User: The target is a DUF4911 domain-containing protein from a Phycisphaerae bacterium.

Target sequence: MKTLRFDIHLRRMEVLPRILLLIARLGGTVQAVRAADGRVDLTIETPDEVAHRFGPQIGRIVEVTEVHPLDVAAEAPAGDA

Starting minibinder: SEAARRAAKIELLREALEAGDPSIKIYVNMRNGPPEDLPPDAESLPIDPRFPNVRRRFDKKRGILYIYSLPPQ

Co-folded model of the target and the binder:
């Protein structure tokens, strides 16, 4: 099992549930979602074998404008530090 | 069930997004239990009777809506 984290930019936040269903369909388990202002911070647990699919598959969604992997070990809190 | 809890949280997320205050930040914890950064003074919203094991809490100071499920019994 491997943990992935993404910073996802959306044209519309209504697309977010579609992303969550895609994650489940690919065999991942969404651990947390933080959604604001067209930005989504998404944490996923996945089997190692399919971990490479999530970034590209999320990026194929038309209303997703950017997908950026984040460092899982360097989790940033919500406020300024 | 796990699938039912996940579906409930996604449905509540969908409804919150459709209610459409874009200044509201939404945090959904898909694991069981409250998020680790949930303020203890966040306001508890009424329980949706469709999803009795799911909670919604609102941090007015930061504008964050938290959606999470209770642990299994």
């Amino acid at each position: 099992m491997k943990t992935l984290r993404f910073d996802i930019h959306l044209r519309r936040m209504e697309v977010l549930p579609r992303i969550l269903l895609l994650i489940a369909r690919l065999g991942g388990t969404v651990q947390a979602v933080r959604a604001a202002d067209g930005r989504v911070d998404l944490t996923i647990e996945t089997p190692d074998e399919v971990a490479h699919r999530f970034g590209p598959q999320i990026g194929r969604i038309v209303e997703v404008t950017e997908v950026h992997p984040l460092d899982v070990a360097a989790e940033a809190p919500a406020g300024d530090a | 069930s796990e699938a039912a809890r996940r579906a409930a949280k996604i449905e509540l997320l969908r409804e919150a997004l459709e209610a459409g205050d874009p200044s509201i930040k939404i945090y959904v914890n898909m694991r069981n239990g409250p998020p680790e950064d949930l303020p203890p003074d966040a306001e508890s919203l009424p329980i949706d009777p469709r999803f009795p094991n799911v909670r919604r809490r609102f941090d007015k100071k930061r504008g964050i809506l938290y959606i999470y499920s209770l642990p299994p019994q």

Advisor: All structures and effects on binding here are computed, reflecting a prediction model's judgement of the interface rather than any measurement.

User: The first step changes binder valine 28 to tyrosine and asparagine 29 to isoleucine. Val28 pairs backbones with target Val33 and rests against it, while Asn29 grazes target Gln31. Where does the variant land relative to the start?

Advisor: Far above it in the predictions, so it becomes the template. The binder's strand slips along by a residue: Ile29 takes over the pairing and packing with target Val33, and Tyr28 lies against target Arg34. Binder Ile26 loses its backbone bond to target Ala35, while the binder's first helix gains contacts with target Pro17, Leu21 and Ala24. The new alignment probably seats strand and helix better together, though neither mutation can be credited alone.

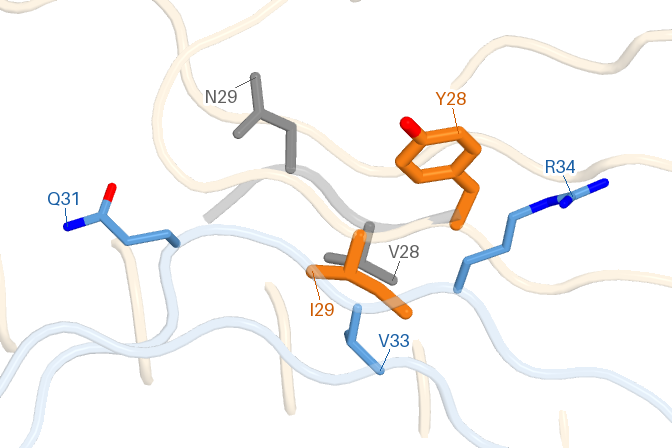
Valine 28 to tyrosine and asparagine 29 to isoleucine near target Gln31, Val33 and Arg34, with old side chains gray, new ones orange and target residues blue. In every panel, a dashed line is a polar contact in that particular model; the text goes by what most predictions agree on, which may be fewer bonds.

User: Next come leucine 12 to alanine and arginine 31 to methionine. Binder Leu12 has no lasting target contact; Arg31, in a loop, touches target Thr29 and Gln31 and pairs backbones with the latter. In which direction does this push binding?

Advisor: Downward, as modelled, so the template stays. Met31 keeps the same contacts and Ala12 remains off the interface, leaving the drop unexplained.

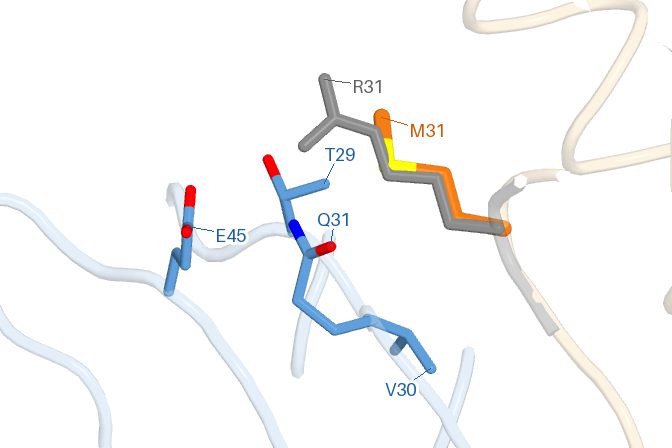
Arginine 31 to methionine, with target Thr29, Val30, Gln31 and Glu45.

User: Binder Ile26, on the strand, rests against target Arg34 and Ala36. How does isoleucine 26 to glutamate alter recognition?

Advisor: Predicted recognition improves, and Glu26 joins the template. It still touches target Ala36 and forms a salt bridge with Arg34. An acid suits that positive neighbour, although the gain could also come from a better-fitting shape.

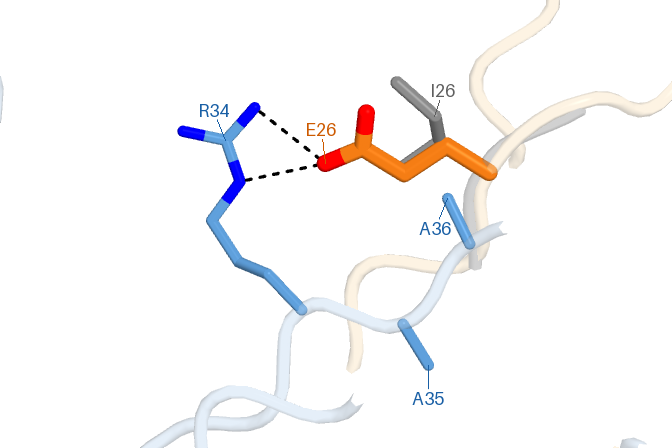
Isoleucine 26 to glutamate, with target Arg34, Ala35 and Ala36.

User: True or false: arginine 31 to lysine, at the binder position touching target Thr29 and Gln31, changes binding very little.

Advisor: True, by the predictions, and Arg31 stays. Lysine preserves the packing and backbone bond, and binder Asp37 gains a salt bridge with target Arg34. Another long, positive side chain seems an adequate substitute.

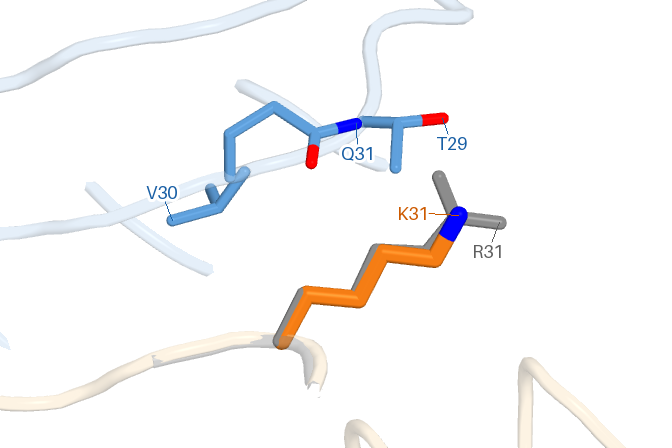
Arginine 31 to lysine, with target Thr29, Val30 and Gln31.

User: Binder Met30 only brushes target Gln31 and Ala32. Where does methionine 30 to leucine land against the template?

Advisor: On par in the predictions, so it is not kept. Leu30 settles against target Ala32, but swapping greasy side chains at this marginal contact apparently matters little.

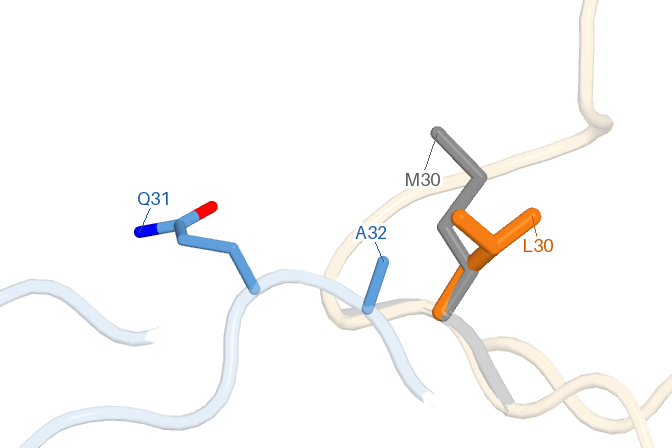
Methionine 30 to leucine, with target Gln31 and Ala32.

User: Binder Glu26 bridges to target Arg34 and touches Ala36. Which way does glutamate 26 to tyrosine push binding?

Advisor: Predicted binding goes down, and Glu26 stays. Tyrosine keeps the contact with target Ala36 but no longer engages Arg34. The bulky ring may fit poorly beside that arginine.

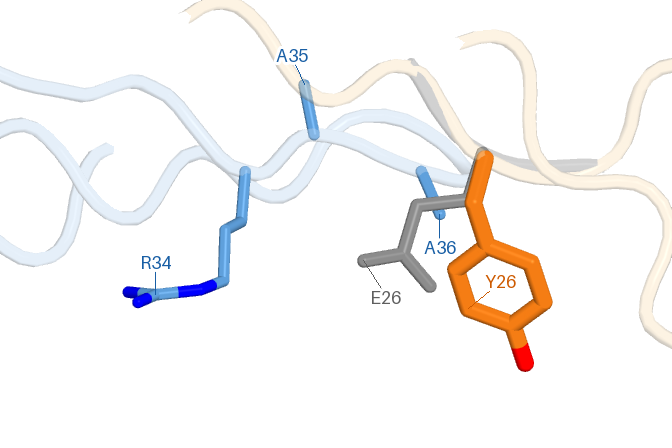
Glutamate 26 to tyrosine, with target Arg34, Ala35 and Ala36.

User: Now methionine 30 to leucine comes with isoleucine 64 to threonine. Binder Met30 skims target Gln31 and Ala32, and Ile64, on another strand, skims target Arg34. How does recognition change?

Advisor: It is essentially unchanged in the model, and neither mutation is kept. Leu30 makes only glancing contacts, and Thr64 has no steady partner on the target. Both positions look peripheral.

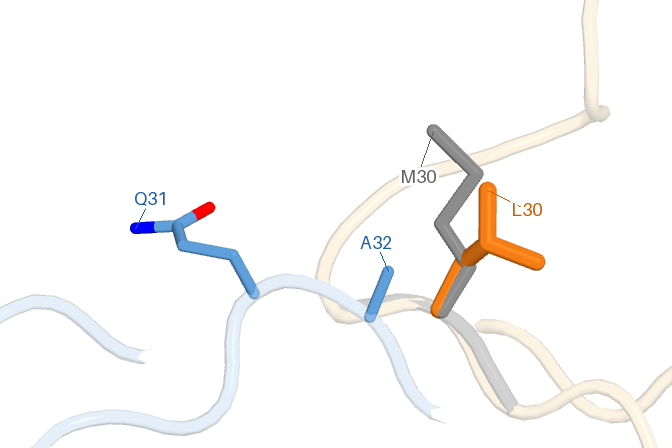
Methionine 30 to leucine, with target Gln31 and Ala32.

User: Binder Tyr28 lies against target Arg34. True or false: tyrosine 28 to arginine changes binding very little.

Advisor: True, as computed, and the template stands. Arg28 still lies along target Arg34, despite bringing like charges together. Binder Glu26 loses its salt bridge, while Met30 gains contact with target Ala32. Packing by a long side chain may be enough here, and the bridge appears dispensable.

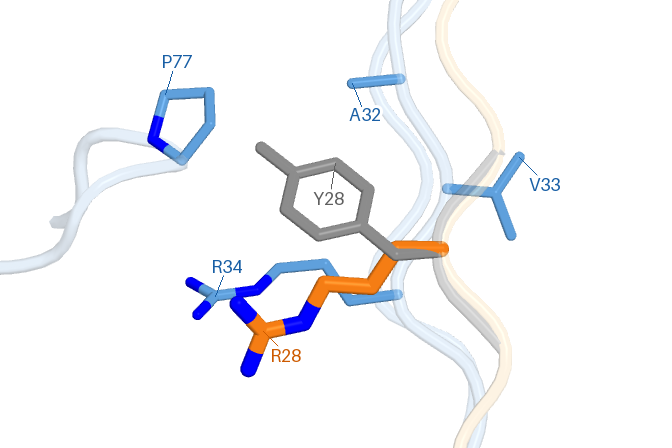
Tyrosine 28 to arginine, with target Ala32, Val33, Arg34 and Pro77.

User: In the binder's first helix, Leu17 meets target Met13 and Pro17. Where does leucine 17 to isoleucine land?

Advisor: Level with the template in the predictions, so Leu17 stays. Isoleucine keeps those contacts and also reaches target Glu14. Either nonpolar shape seems to cover this patch adequately.

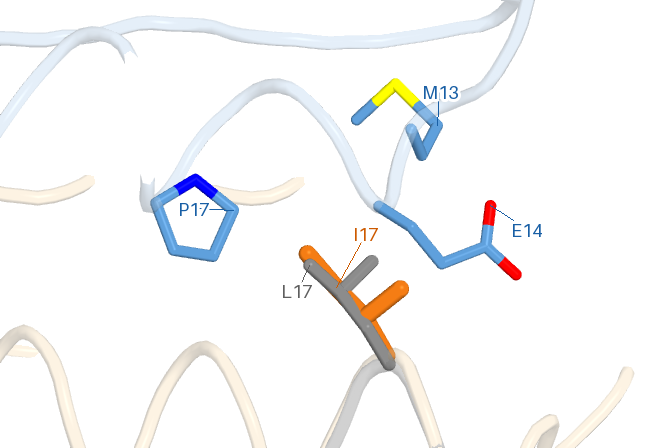
Leucine 17 to isoleucine, with target Met13, Glu14 and Pro17.

User: Back at binder Glu26, the partner of target Arg34 and Ala36, in which direction does glutamate 26 to leucine push binding?

Advisor: Predicted binding stays put, and Glu26 remains. Leucine rests against both target residues, and binder Tyr28 gains a hydrogen bond to Arg34, which may offset the lost salt bridge. A negative charge is therefore not required. Isoleucine touches the same residues yet fares worse, so the contacts alone do not explain the preference.

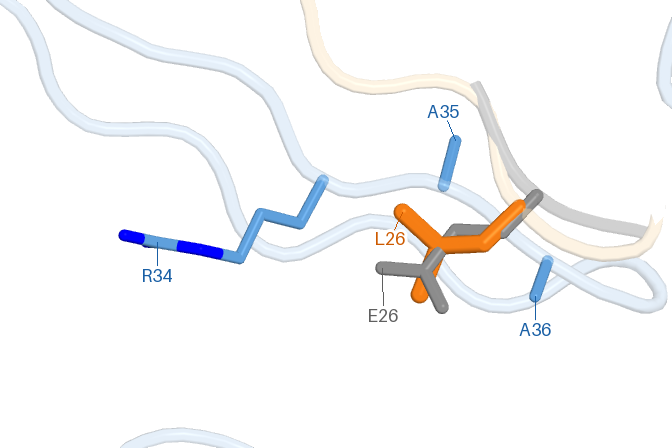
Glutamate 26 to leucine, with target Arg34, Ala35 and Ala36.

User: Take isoleucine 10 to leucine with leucine 13 to glutamine. Binder Ile10 sits against target Leu20 and Leu21, and binder Leu13 against target Leu16 and Pro17. How is recognition affected?

Advisor: It worsens sharply in the predictions, and both are discarded. Leu10 loses steady contact, and Gln13 merely grazes target Leu20. Binder Arg6 lets go of target Ala24, and binder Leu17 and Tyr27 leave target Met13, although Asp37 gains a salt bridge to target Arg34. A polar amide facing a greasy surface plausibly unseats the helix, but the shape change at position 10 may contribute.

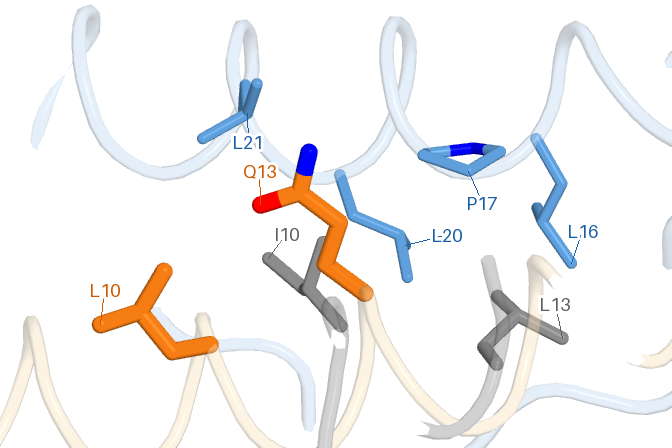
Isoleucine 10 to leucine and leucine 13 to glutamine, with target Leu16, Pro17, Leu20 and Leu21.

User: True or false: leucine 13 to lysine, replacing the binder's contact with target Leu16 and Pro17, changes binding very little.

Advisor: False; predicted binding deteriorates badly, and Leu13 stays. The model finds no reliable placement for the binder, so there are no new contacts to describe. Burying a charge against nonpolar residues is costly, and this lone mutation suggests that position 13 needs hydrophobic packing.

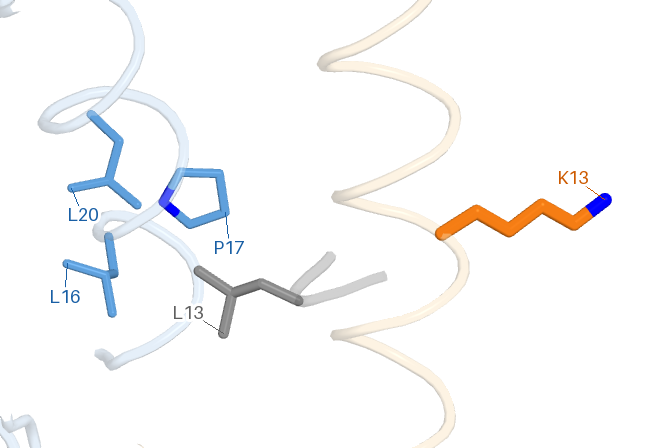
Leucine 13 to lysine, laid onto the template's pose, with target Leu16, Pro17 and Leu20.

User: Consider arginine 14 to glutamine with glutamate 26 to leucine. Binder Arg14 brushes target Pro17 and Leu21, while Glu26 engages target Arg34 and Ala36. Where does the variant land?

Advisor: About even with the template, as modelled, so neither is adopted. Gln14 rests on target Pro17, and Leu26 again trades the salt bridge for packing. Since Leu26 alone is neutral, position 14 probably has little need of arginine.

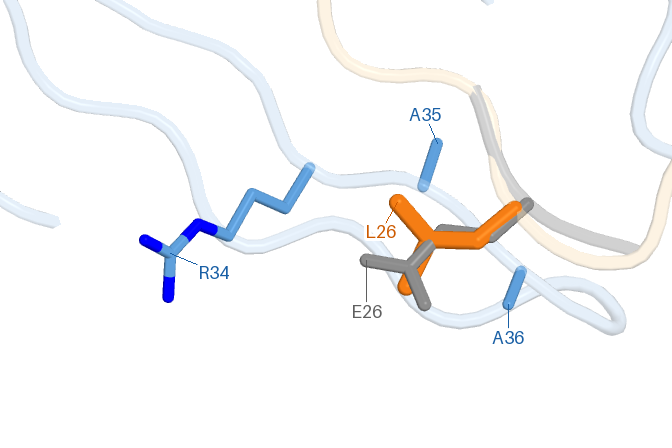
Glutamate 26 to leucine, with target Arg34, Ala35 and Ala36.

User: What about arginine 31 to methionine by itself, where the binder meets target Thr29 and Gln31? Which way does binding go?

Advisor: Down, in the predictions, so Arg31 stays. This mutation alone could thus account for the earlier loss alongside Ala12. Methionine retains the packing and backbone bond, so the contacts offer no explanation. Because lysine is tolerated, a positive or at least polar tip may matter.

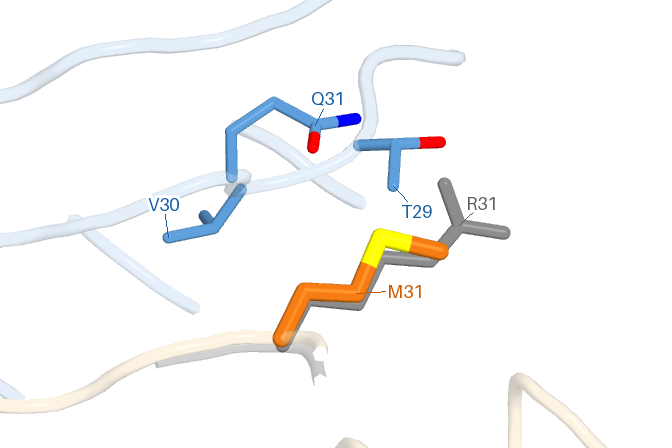
Arginine 31 to methionine, with target Thr29, Val30 and Gln31.

User: Next are leucine 13 to alanine and tyrosine 27 to asparagine. Binder Leu13 covers target Leu16 and Pro17; Tyr27 leans on target Met13 and pairs backbones with Ala35. How does recognition change?

Advisor: Predicted recognition is far worse, and the template is kept. No dependable bound arrangement emerges. Both mutations shrink side chains that cover the target's helix, probably removing needed hydrophobic contact, but their shares cannot be separated.

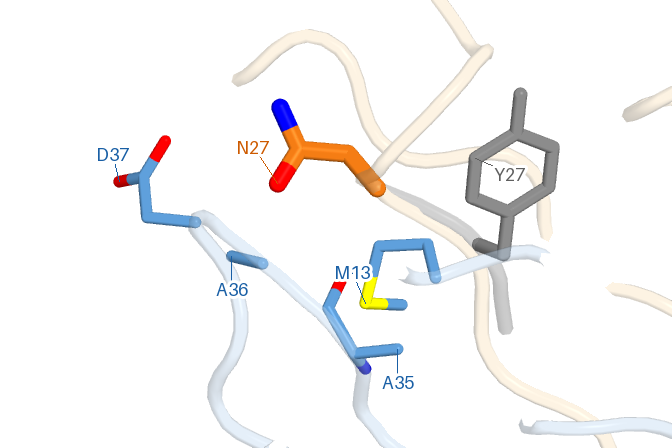
Tyrosine 27 to asparagine, with target Met13, Ala35, Ala36 and Asp37.

User: Binder Arg14 skims target Pro17 and Leu21, and Tyr28 rests on target Arg34. True or false: arginine 14 to threonine with tyrosine 28 to arginine changes binding very little.

Advisor: True in the model, and neither is carried forward. Thr14 just grazes target Pro17. Arg28 again lies beside the like-charged target Arg34, with binder Glu26 losing its bridge and Met30 meeting target Ala32. Both positions appear forgiving.

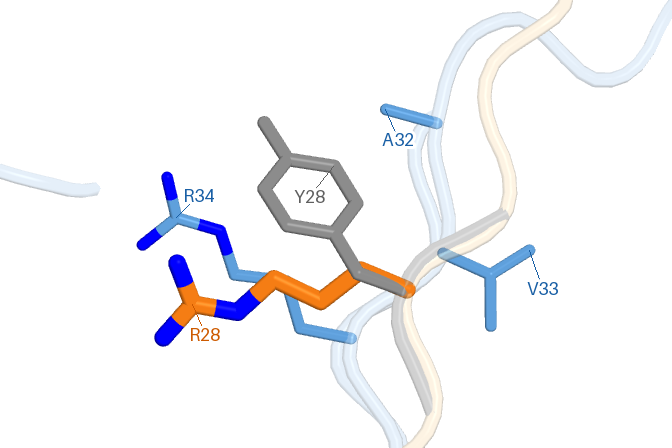
Tyrosine 28 to arginine, with target Ala32, Val33 and Arg34.

User: Now take isoleucine 29 to tyrosine with arginine 31 to leucine. Binder Ile29 pairs with and rests on target Val33, and Arg31 touches target Thr29 and Gln31. Where does this variant land?

Advisor: Far below the template in the predictions, so it is dropped. The backbone bonds survive, and Tyr29 reaches target Leu20 and Val30 as well as Val33. However, Leu31 loses target Thr29, and binder Leu13 loses target Pro17. The large ring may crowd the binder's helix, while leucine, like methionine, removes the charge at position 31. Either or both could be responsible.

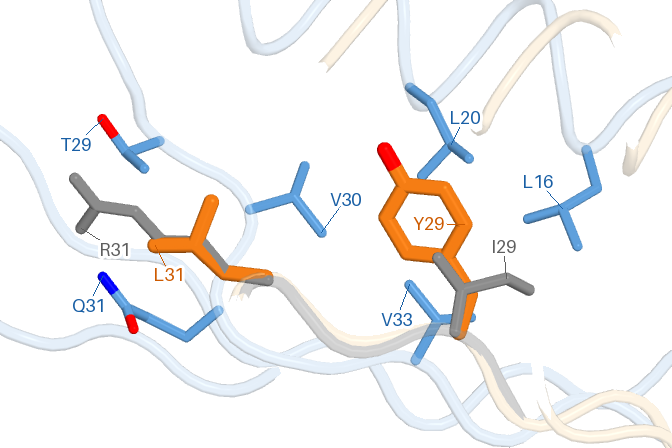
Isoleucine 29 to tyrosine and arginine 31 to leucine, with target Leu16, Leu20, Thr29, Val30, Gln31 and Val33.

User: Which design comes out best, and what does this target want?

Advisor: The best carries Glu26, Tyr28 and Ile29, with a confidently modelled interface and far better predicted binding than the start.

Its sequence: SEAARRAAKIELLREALEAGDPSIKEYYIMRNGPPEDLPPDAESLPIDPRFPNVRRRFDKKRGILYIYSLPPQ

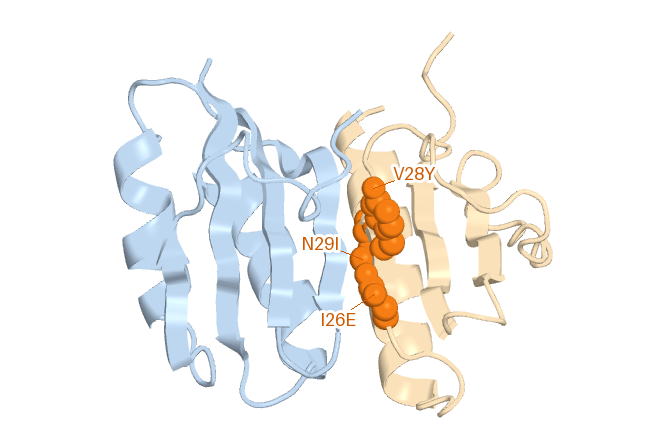
The whole final complex, with the target pale blue, the binder pale orange and side chains that differ from the start as orange spheres.

The predictions favor a helix that covers the target's nonpolar patch, beside a strand that pairs with the target's own. On the binder's helix, Leu13 against target Leu16 and Pro17 is the clearest requirement. Ile10 covers target Leu20 and Leu21, Arg6 reaches target Ala24, and position 17 accepts leucine or isoleucine against target Met13 and Pro17.

Along the binder's strand and adjoining loop, Tyr27, Ile29 and Arg31 bond to the backbones of target Ala35, Val33 and Gln31, respectively. The predictions favor arginine or lysine at position 31 and glutamate or leucine at 26, beside target Arg34. Binder positions 14, 28 and 30 tolerate the substitutions tried.

They disfavor a charge at binder position 13, methionine at 31, and tyrosine or isoleucine at 26. Polar or small residues at 13, leucine at 10 or 31, asparagine at 27 and tyrosine at 29 also look risky, though that evidence comes only from paired mutations.